The target is a YcfA family protein from Methanomicrobiaceae.

Target sequence: MSNRKFQKVSSALQKKGFLKENKHHVYYTFQYNGKKTHIYTYLSHSTKEVSPKLRSKMAGQLKIGIEELDRLIDCKMSEEDLTVRYLDAGELE

Starting minibinder sequence: SEADRVEELRDRFSAEASNRRAAYRKAGDLEGLIRFLASFIERLRAMGREIRERYSAEIGEQFMLFARFLQSKRERAIRELRRARS

The predicted pose of the binder on its target:
């Protein structure tokens, strides 16, 4: 697997229901019914490339597989698909 | 840094909860799950309060959100146990 551009990863997450917040890190928190959930990931402000190792860590934080995360980044998985995935896994209330 | 320490702590708690919940479910041990979640939620709430007071209200709230999510799962497990015994 190759590196992914930060901007592509960041844009994809925001399109798929994640709220971006610039704090001590750049945080991406999944929203459901207009409210923040416990599901989030983060990237350093200095990140330019997102390596496979870093994507593996992010996938774990997001409660999905690395292949699923890469599908999300490539826009092969919609926000609706992700929401259903989380509901089926019992990760949403 | 303090931010890195808090992030590592969150990751470990998240992984522990996922692994332990899955293990109890695979074993069919609802009573164990309910007991585990009670003590784990207490730990999360205590940590969330400490972080809120001493570091970041926003990060402390993330711990509280996680605790509320797990409380919901514990309440569901209690209902499942009652149905199995009725």
């Amino acid at each position: 697997m190759s590196n992914r551009k930060f901007q592509k990863v960041s844009s994809a997450l925001q399109k798929k229901g994640f709220l971006k917040e610039n704090k001590h890190h750049v945080y991406y928190t999944f929203q459901y019914n207009g409210k923040k959930t416990h599901i989030y990931t983060y990237l350093s402000h200095s990140t330019k490339e997102v390596s496979p190792k870093l994507r593996s860590k992010m996938a774990g934080q997001l409660k999905i597989g690395i292949e699923e995360l890469d599908r999300l980044i490539d826009c092969k998985m919609s926000e609706e698909d992700l929401t259903v995935r989380y509901l089926d896994a019992g990760e949403l209330e | 840094s303090e931010a890195d320490r808090v992030e590592e702590l969150r990751d470990r708690f998240s992984a522990e909860a996922s692994n332990r919940r899955a293990a109890y479910r695979k074993a069919g041990d609802l009573e164990g799950l309910i007991r585990f979640l009670a003590s784990f939620i207490e730990r999360l709430r205590a940590m969330g309060r400490e972080i809120r007071e001493r570091y970041s209200a926003e990060i402390g709230e993330q711990f509280m959100l996680f605790a509320r999510f797990l409380q919901s799962k514990r309440e569901r497990a209690i209902r499942e146990l009652r149905r199995a015994r009725s």

The structures and outcomes below are all computed predictions, and none has been tested in the lab.

## Variant 1: A3Y

Does A3Y leave the binder gripping the target better or worse than the starting design?

Prediction: Better. Ala3, on the binder's first helix, rests against target His24, and tyrosine keeps that partner, perhaps covering more of it with its broad ring. Elsewhere, binder Glu61 gains a salt bridge to target Lys36, while binder Ser18 loses its hydrogen bond to target Lys63. This becomes the working design.

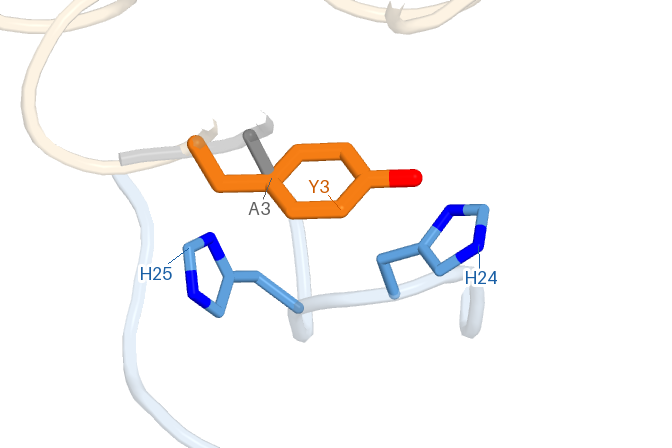
A3Y beside target His24 and His25, with the old side chain gray, the new one orange and target residues blue. Only one of the repeated predictions is pictured each time, with dashes for its possible hydrogen bonds; only those that persist from model to model count as bonds in the text.

## Variant 2: E58A and R68W

Do E58A and R68W together make this a weaker binder?

Prediction: Not weaker; stronger, in fact. Both sit on the binder's third helix. Ala58 touches target Lys23 and Tyr27 as the glutamate did. Trp68 gives up arginine's hydrogen bond to the backbone of target Lys36 and finds no lasting partner. Meanwhile, binder Glu7 meets target His25, and binder Asp11 gains a hydrogen bond to target Tyr42. Neither swap can be credited alone, and both carry forward.

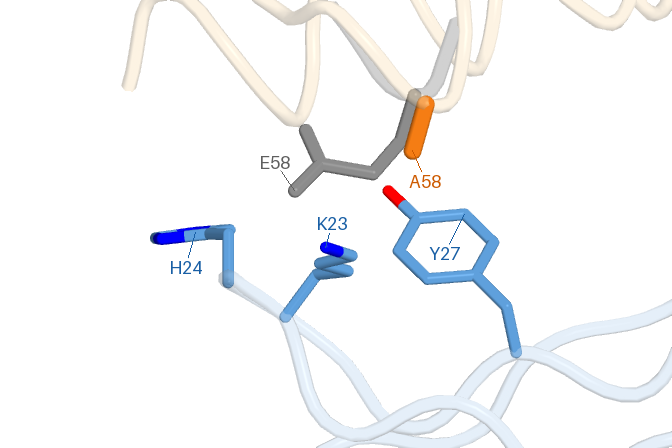
E58A with target Lys23, His24 and Tyr27.

## Variant 3: E7L

Should E7L be considered a gain-of-binding variant?

Prediction: No, it loses binding. Glu7, on the first helix, hydrogen-bonds to target His25 and Tyr27. Leucine nestles among the target's His25, Tyr27, Tyr40 and Tyr42 but cannot make those bonds. That may be the cost, even though binder Asp4 picks up a bond to His25. The working design keeps Glu7.

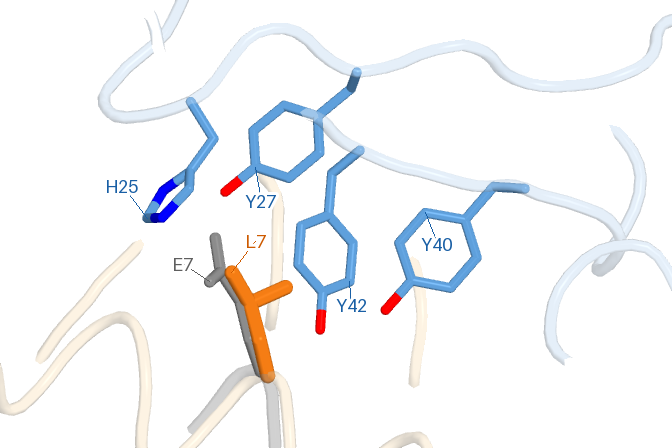
E7L with target His25, Tyr27, Tyr40 and Tyr42.

## Variant 4: F66L

How does the F66L variant bind compared with the working design?

Prediction: It binds more tightly. Both side chains lean on target His38 from the third helix, so an aromatic ring seems unnecessary here. The smaller leucine may let the first helix settle, since binder Glu7, Asp11 and Ser14 add contacts with target Tyr27, Tyr42 and Lys63, respectively. F66L is kept.

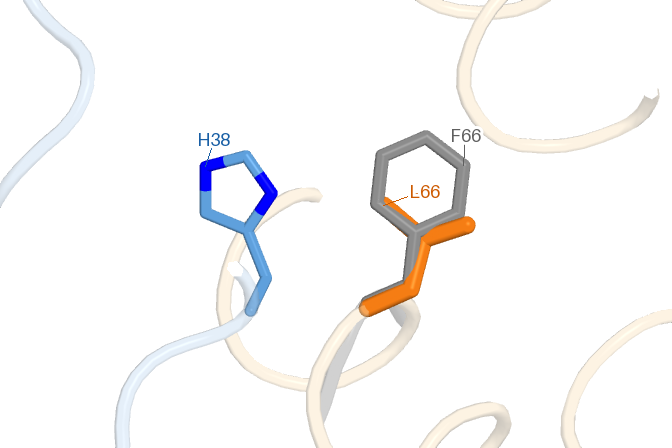
F66L beside target His38.

## Variant 5: I41V

Is I41V worth making?

Prediction: Not for binding; no real change is expected. Position 41 lies on the binder's second helix, where neither isoleucine nor the shorter valine keeps in touch with the target. Ile41 stays.

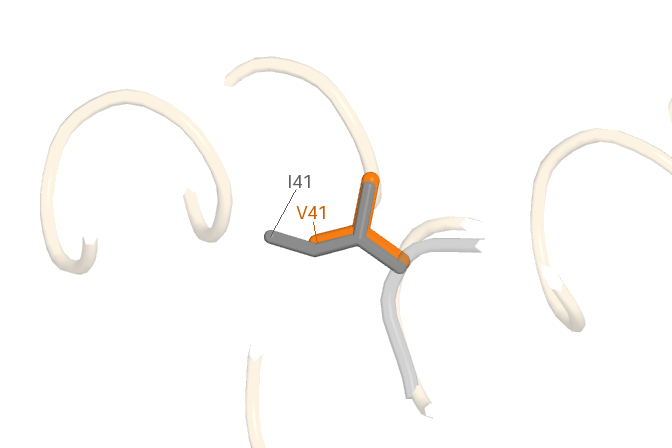
I41V, with no target residue near enough to draw.

## Variant 6: E7F and S18L

Do E7F and S18L leave binding better or worse than in the working design?

Prediction: Far worse. Both swaps remove polar groups from the first helix. Phe7 lies against target Tyr27, Tyr40 and Tyr42 but forfeits the hydrogen bonds to target His25 and Tyr27. Leu18 loses serine's bond to target Lys63, present again in the working design. Binder Asp11 also lets go of Tyr42. The blame cannot be divided, and both swaps are dropped.

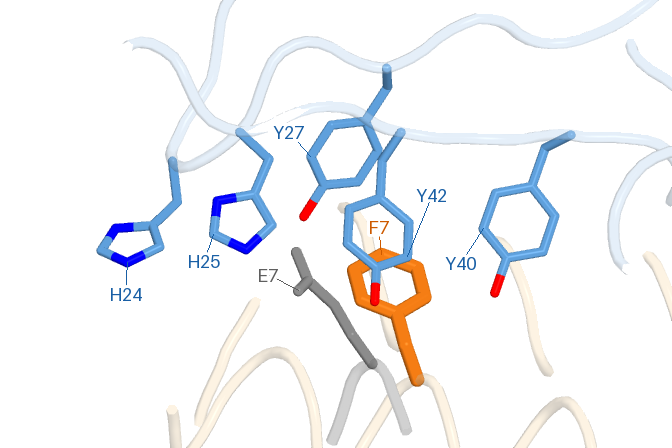
E7F with target His24, His25, Tyr27, Tyr40 and Tyr42.

## Variant 7: R10K

Might R10K make this a weaker binder?

Prediction: Yes, much weaker. Arg10, on the first helix, lies along target Tyr40 and hydrogen-bonds to the backbone of target His38. Lysine keeps the charge and the Tyr40 contact but loses the bond, suggesting that arginine's longer reach and forked tip matter. Arg10 stays.

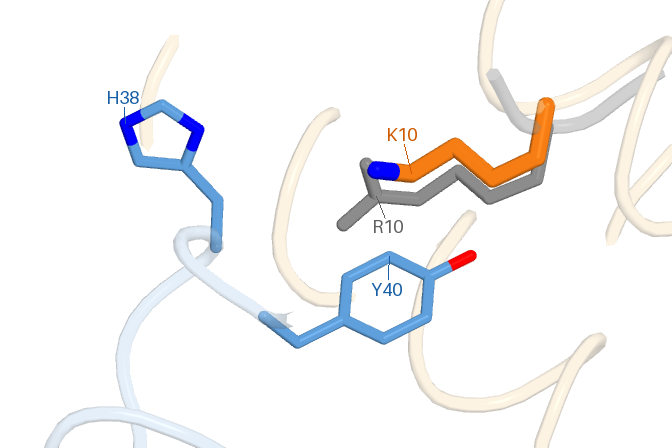
R10K with target His38 and Tyr40.

## Variant 8: F69I

Does F69I count as a gain-of-binding variant?

Prediction: No, it loses a great deal of binding. From the third helix, Phe69 spans target His38, Gly90, Glu91 and Glu93. Isoleucine reaches only His38, the binder shifts on the target, and binder Arg10 loses its backbone bond to that histidine. The ring probably braces the binder across two target loops, and it stays.

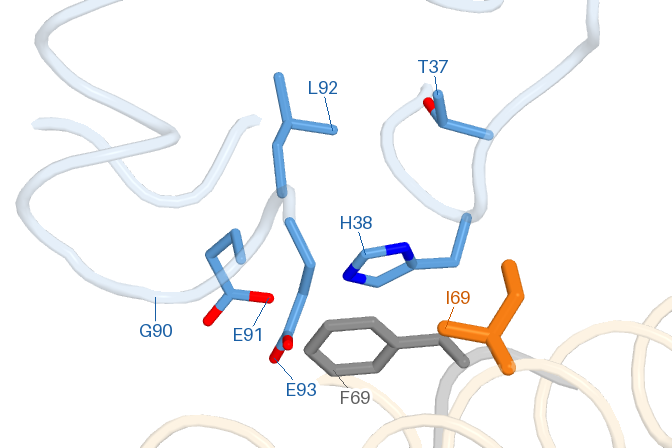
F69I with target Thr37, His38 and Gly90 through Glu93.

## Variant 9: L65I

How does the L65I variant compare with the working design?

Prediction: It binds about as well. Leu65, on the third helix, touches target Lys36 and Thr37. Isoleucine keeps both and adds target His38, but contacts elsewhere slip, including binder Gln62's hydrogen bond to target Thr29. The changes may cancel out, and Leu65 remains.

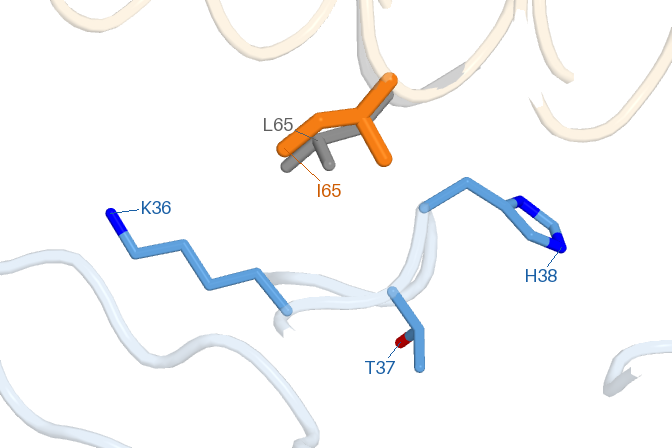
L65I with target Lys36, Thr37 and His38.

## Variant 10: Y3E

Would Y3E be worth it?

Prediction: Not for binding, which is expected to hold steady. Glutamate keeps tyrosine's contact with target His24 and adds a hydrogen bond to it, as does binder Asp4. Such bonds may gain little when they merely replace bonds to water. The working design keeps Tyr3.

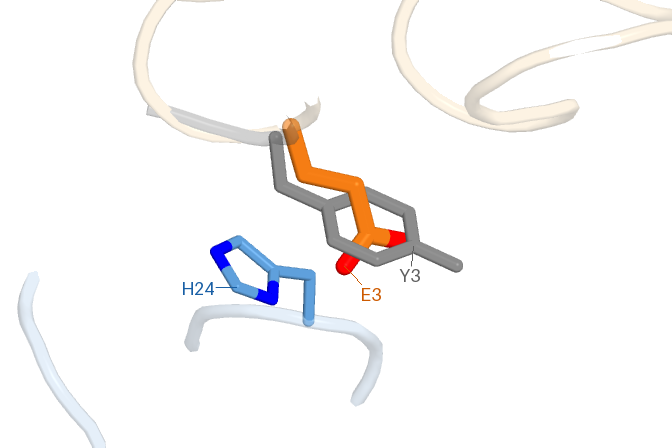
Y3E beside target His24.

## Variant 11: R10I

Does R10I leave the binder holding the target better or worse?

Prediction: Far worse. Isoleucine still touches target Tyr40, but its side chain cannot bond to the backbone of target His38. Lysine loses the same bond, which strengthens the inference that it is central to Arg10's role. The swap is discarded.

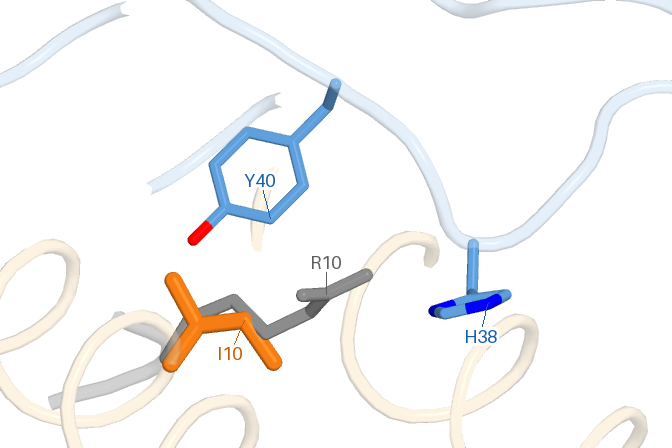
R10I with target His38 and Tyr40.

## Variant 12: D11H

Does D11H make the binder weaker?

Prediction: Yes, by a wide margin. Asp11, on the first helix, hydrogen-bonds to target Tyr42 and Gln61. With histidine, the binder docks differently, and His11 bonds to target Asp81 instead. A bulkier, mostly neutral ring apparently cannot stand in for the small carboxylate. Asp11 stays.

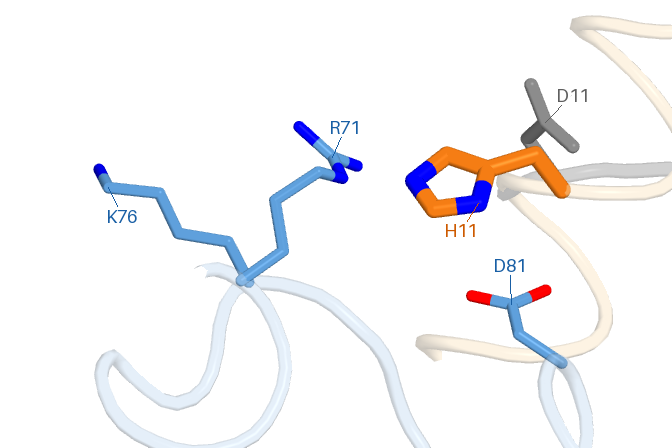
D11H with target Arg71, Lys76 and Asp81, the old binder overlaid on the new pose.

## Variant 13: D11E

Should D11E be considered a gain-of-binding variant?

Prediction: No, binding falls sharply. Glutamate preserves the charge and the hydrogen bonds to target Tyr42 and Gln61, but no longer fits snugly against Tyr42. Binder Glu7 loses target His25, and binder Ser14 loses its backbone bond with target Lys63. The extra methylene may push the helix out of position. The swap is dropped.

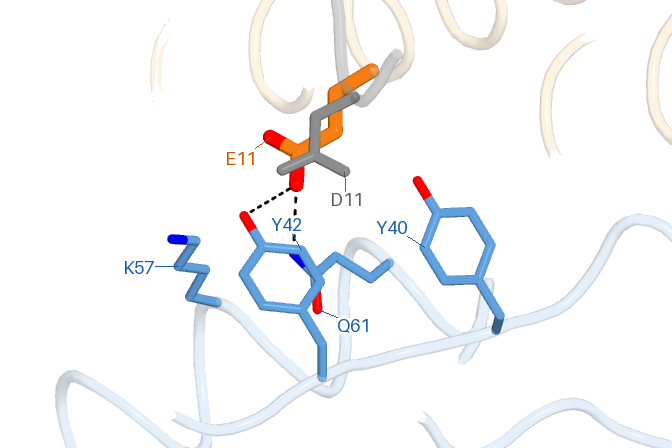
D11E with target Tyr40, Tyr42, Lys57 and Gln61.

## Variant 14: Y3F

How does the Y3F variant bind relative to the working design?

Prediction: Much the same. Phenylalanine sits against target His24 as tyrosine does, so the hydroxyl looks dispensable. Binder Arg76 loses its salt bridge to target Glu93 at no evident cost. Tyr3 remains.

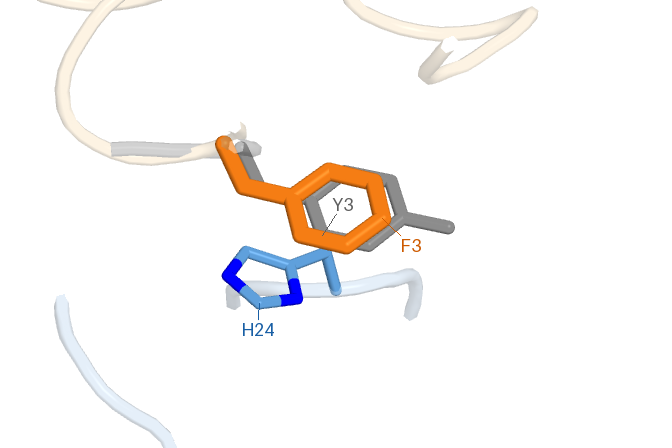
Y3F beside target His24.

## Variant 15: S72L

Is S72L worth a try?

Prediction: Not for binding; little change is expected. Ser72, on the third helix, hydrogen-bonds to target Glu93. Leucine gives up the bond but stays in contact, suggesting that the bond is minor or that the larger surface offsets it. Ser72 stays.

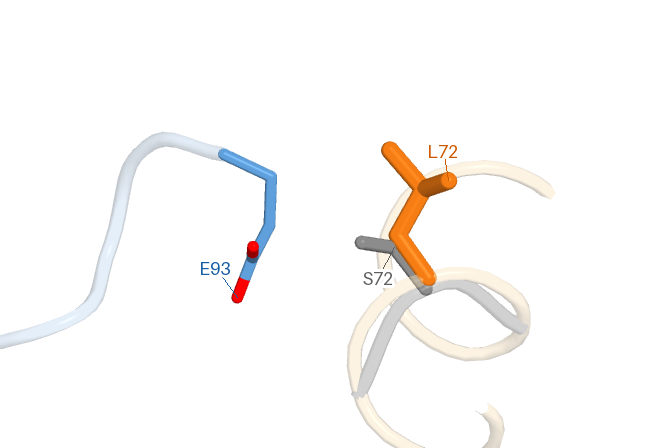
S72L beside target Glu93.

## Variant 16: D4E and E7L

Do D4E and E7L together leave binding better or worse?

Prediction: Neither; it looks about equal. Leu7 again loses the hydrogen bonds to target His25 and Tyr27. But where binder Asp4 only grazes the target, the longer Glu4 rests on His25 and bonds to it. Binder Tyr3 bonds to Tyr27, and binder Glu8 forms a salt bridge with target Lys57.

These neighbors plausibly cover for Glu7, although F66L has also arrived since E7L was tried alone. Neither swap is adopted.

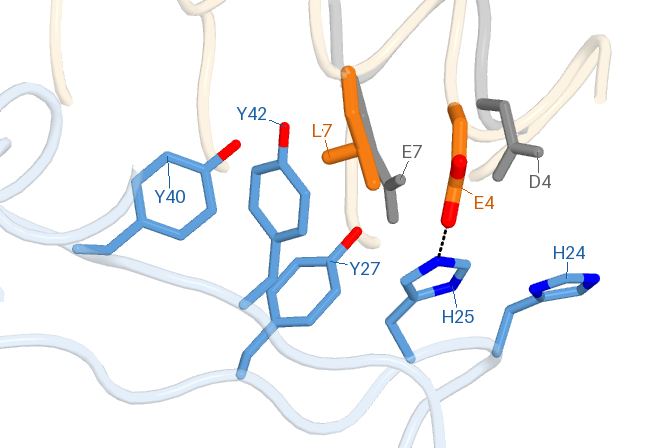
D4E and E7L with target His24, His25, Tyr27, Tyr40 and Tyr42.

## Variant 17: D11A

Would D11A make this a weaker binder?

Prediction: Yes, far weaker. Alanine loses aspartate's hydrogen bonds to target Tyr42 and Gln61 and makes no lasting contact of its own. Binder Glu7 also parts from target His25. Taken with histidine and glutamate, this suggests the site needs both aspartate's chemistry and its length. Asp11 stays.

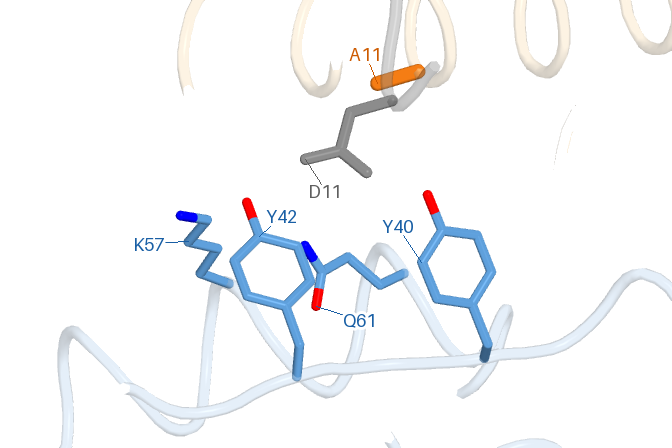
D11A with target Tyr40, Tyr42, Lys57 and Gln61.

## The final design

The best design carries A3Y, E58A, F66L and R68W. It is predicted to bind far better than the start, with a confidently modelled interface.

Final sequence: SEYDRVEELRDRFSAEASNRRAAYRKAGDLEGLIRFLASFIERLRAMGREIRERYSAAIGEQFMLLAWFLQSKRERAIRELRRARS

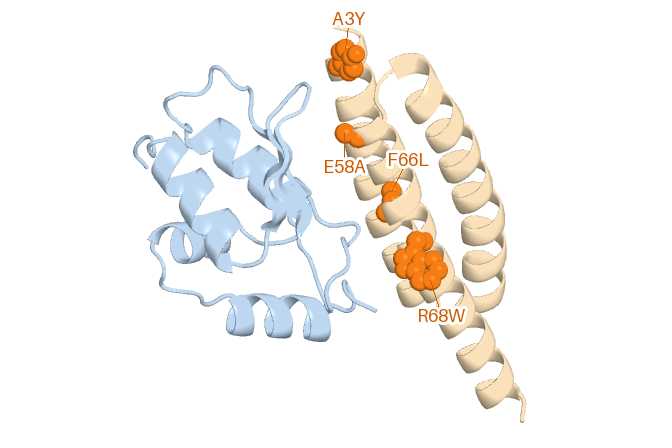
The final complex, with the target pale blue, the binder pale orange and the changed side chains as orange spheres.

## What this target wants

The predictions favor a binder anchored by Arg10 and Asp11 on its first helix and Phe69 on its third. Arginine reaches the backbone of target His38, aspartate fits target Tyr42 and Gln61, and phenylalanine bridges His38 and the target loop around Gly90. Every replacement tried at these positions brings a large predicted loss, even the conservative R10K and D11E.

The models also favor hydrogen-bond partners for target His25 and Tyr27. Binder Glu7 supplies both, and a hydrophobic residue there is best avoided unless neighbors take over those bonds.

Elsewhere on the binder, the predictions prefer leucine to phenylalanine at 66 and something larger than alanine at 3, where tyrosine, phenylalanine and glutamate do about equally well. Ala58 and Trp68 are supported only as a pair, while positions 41, 65 and 72 tolerate the swaps tried without a predicted gain.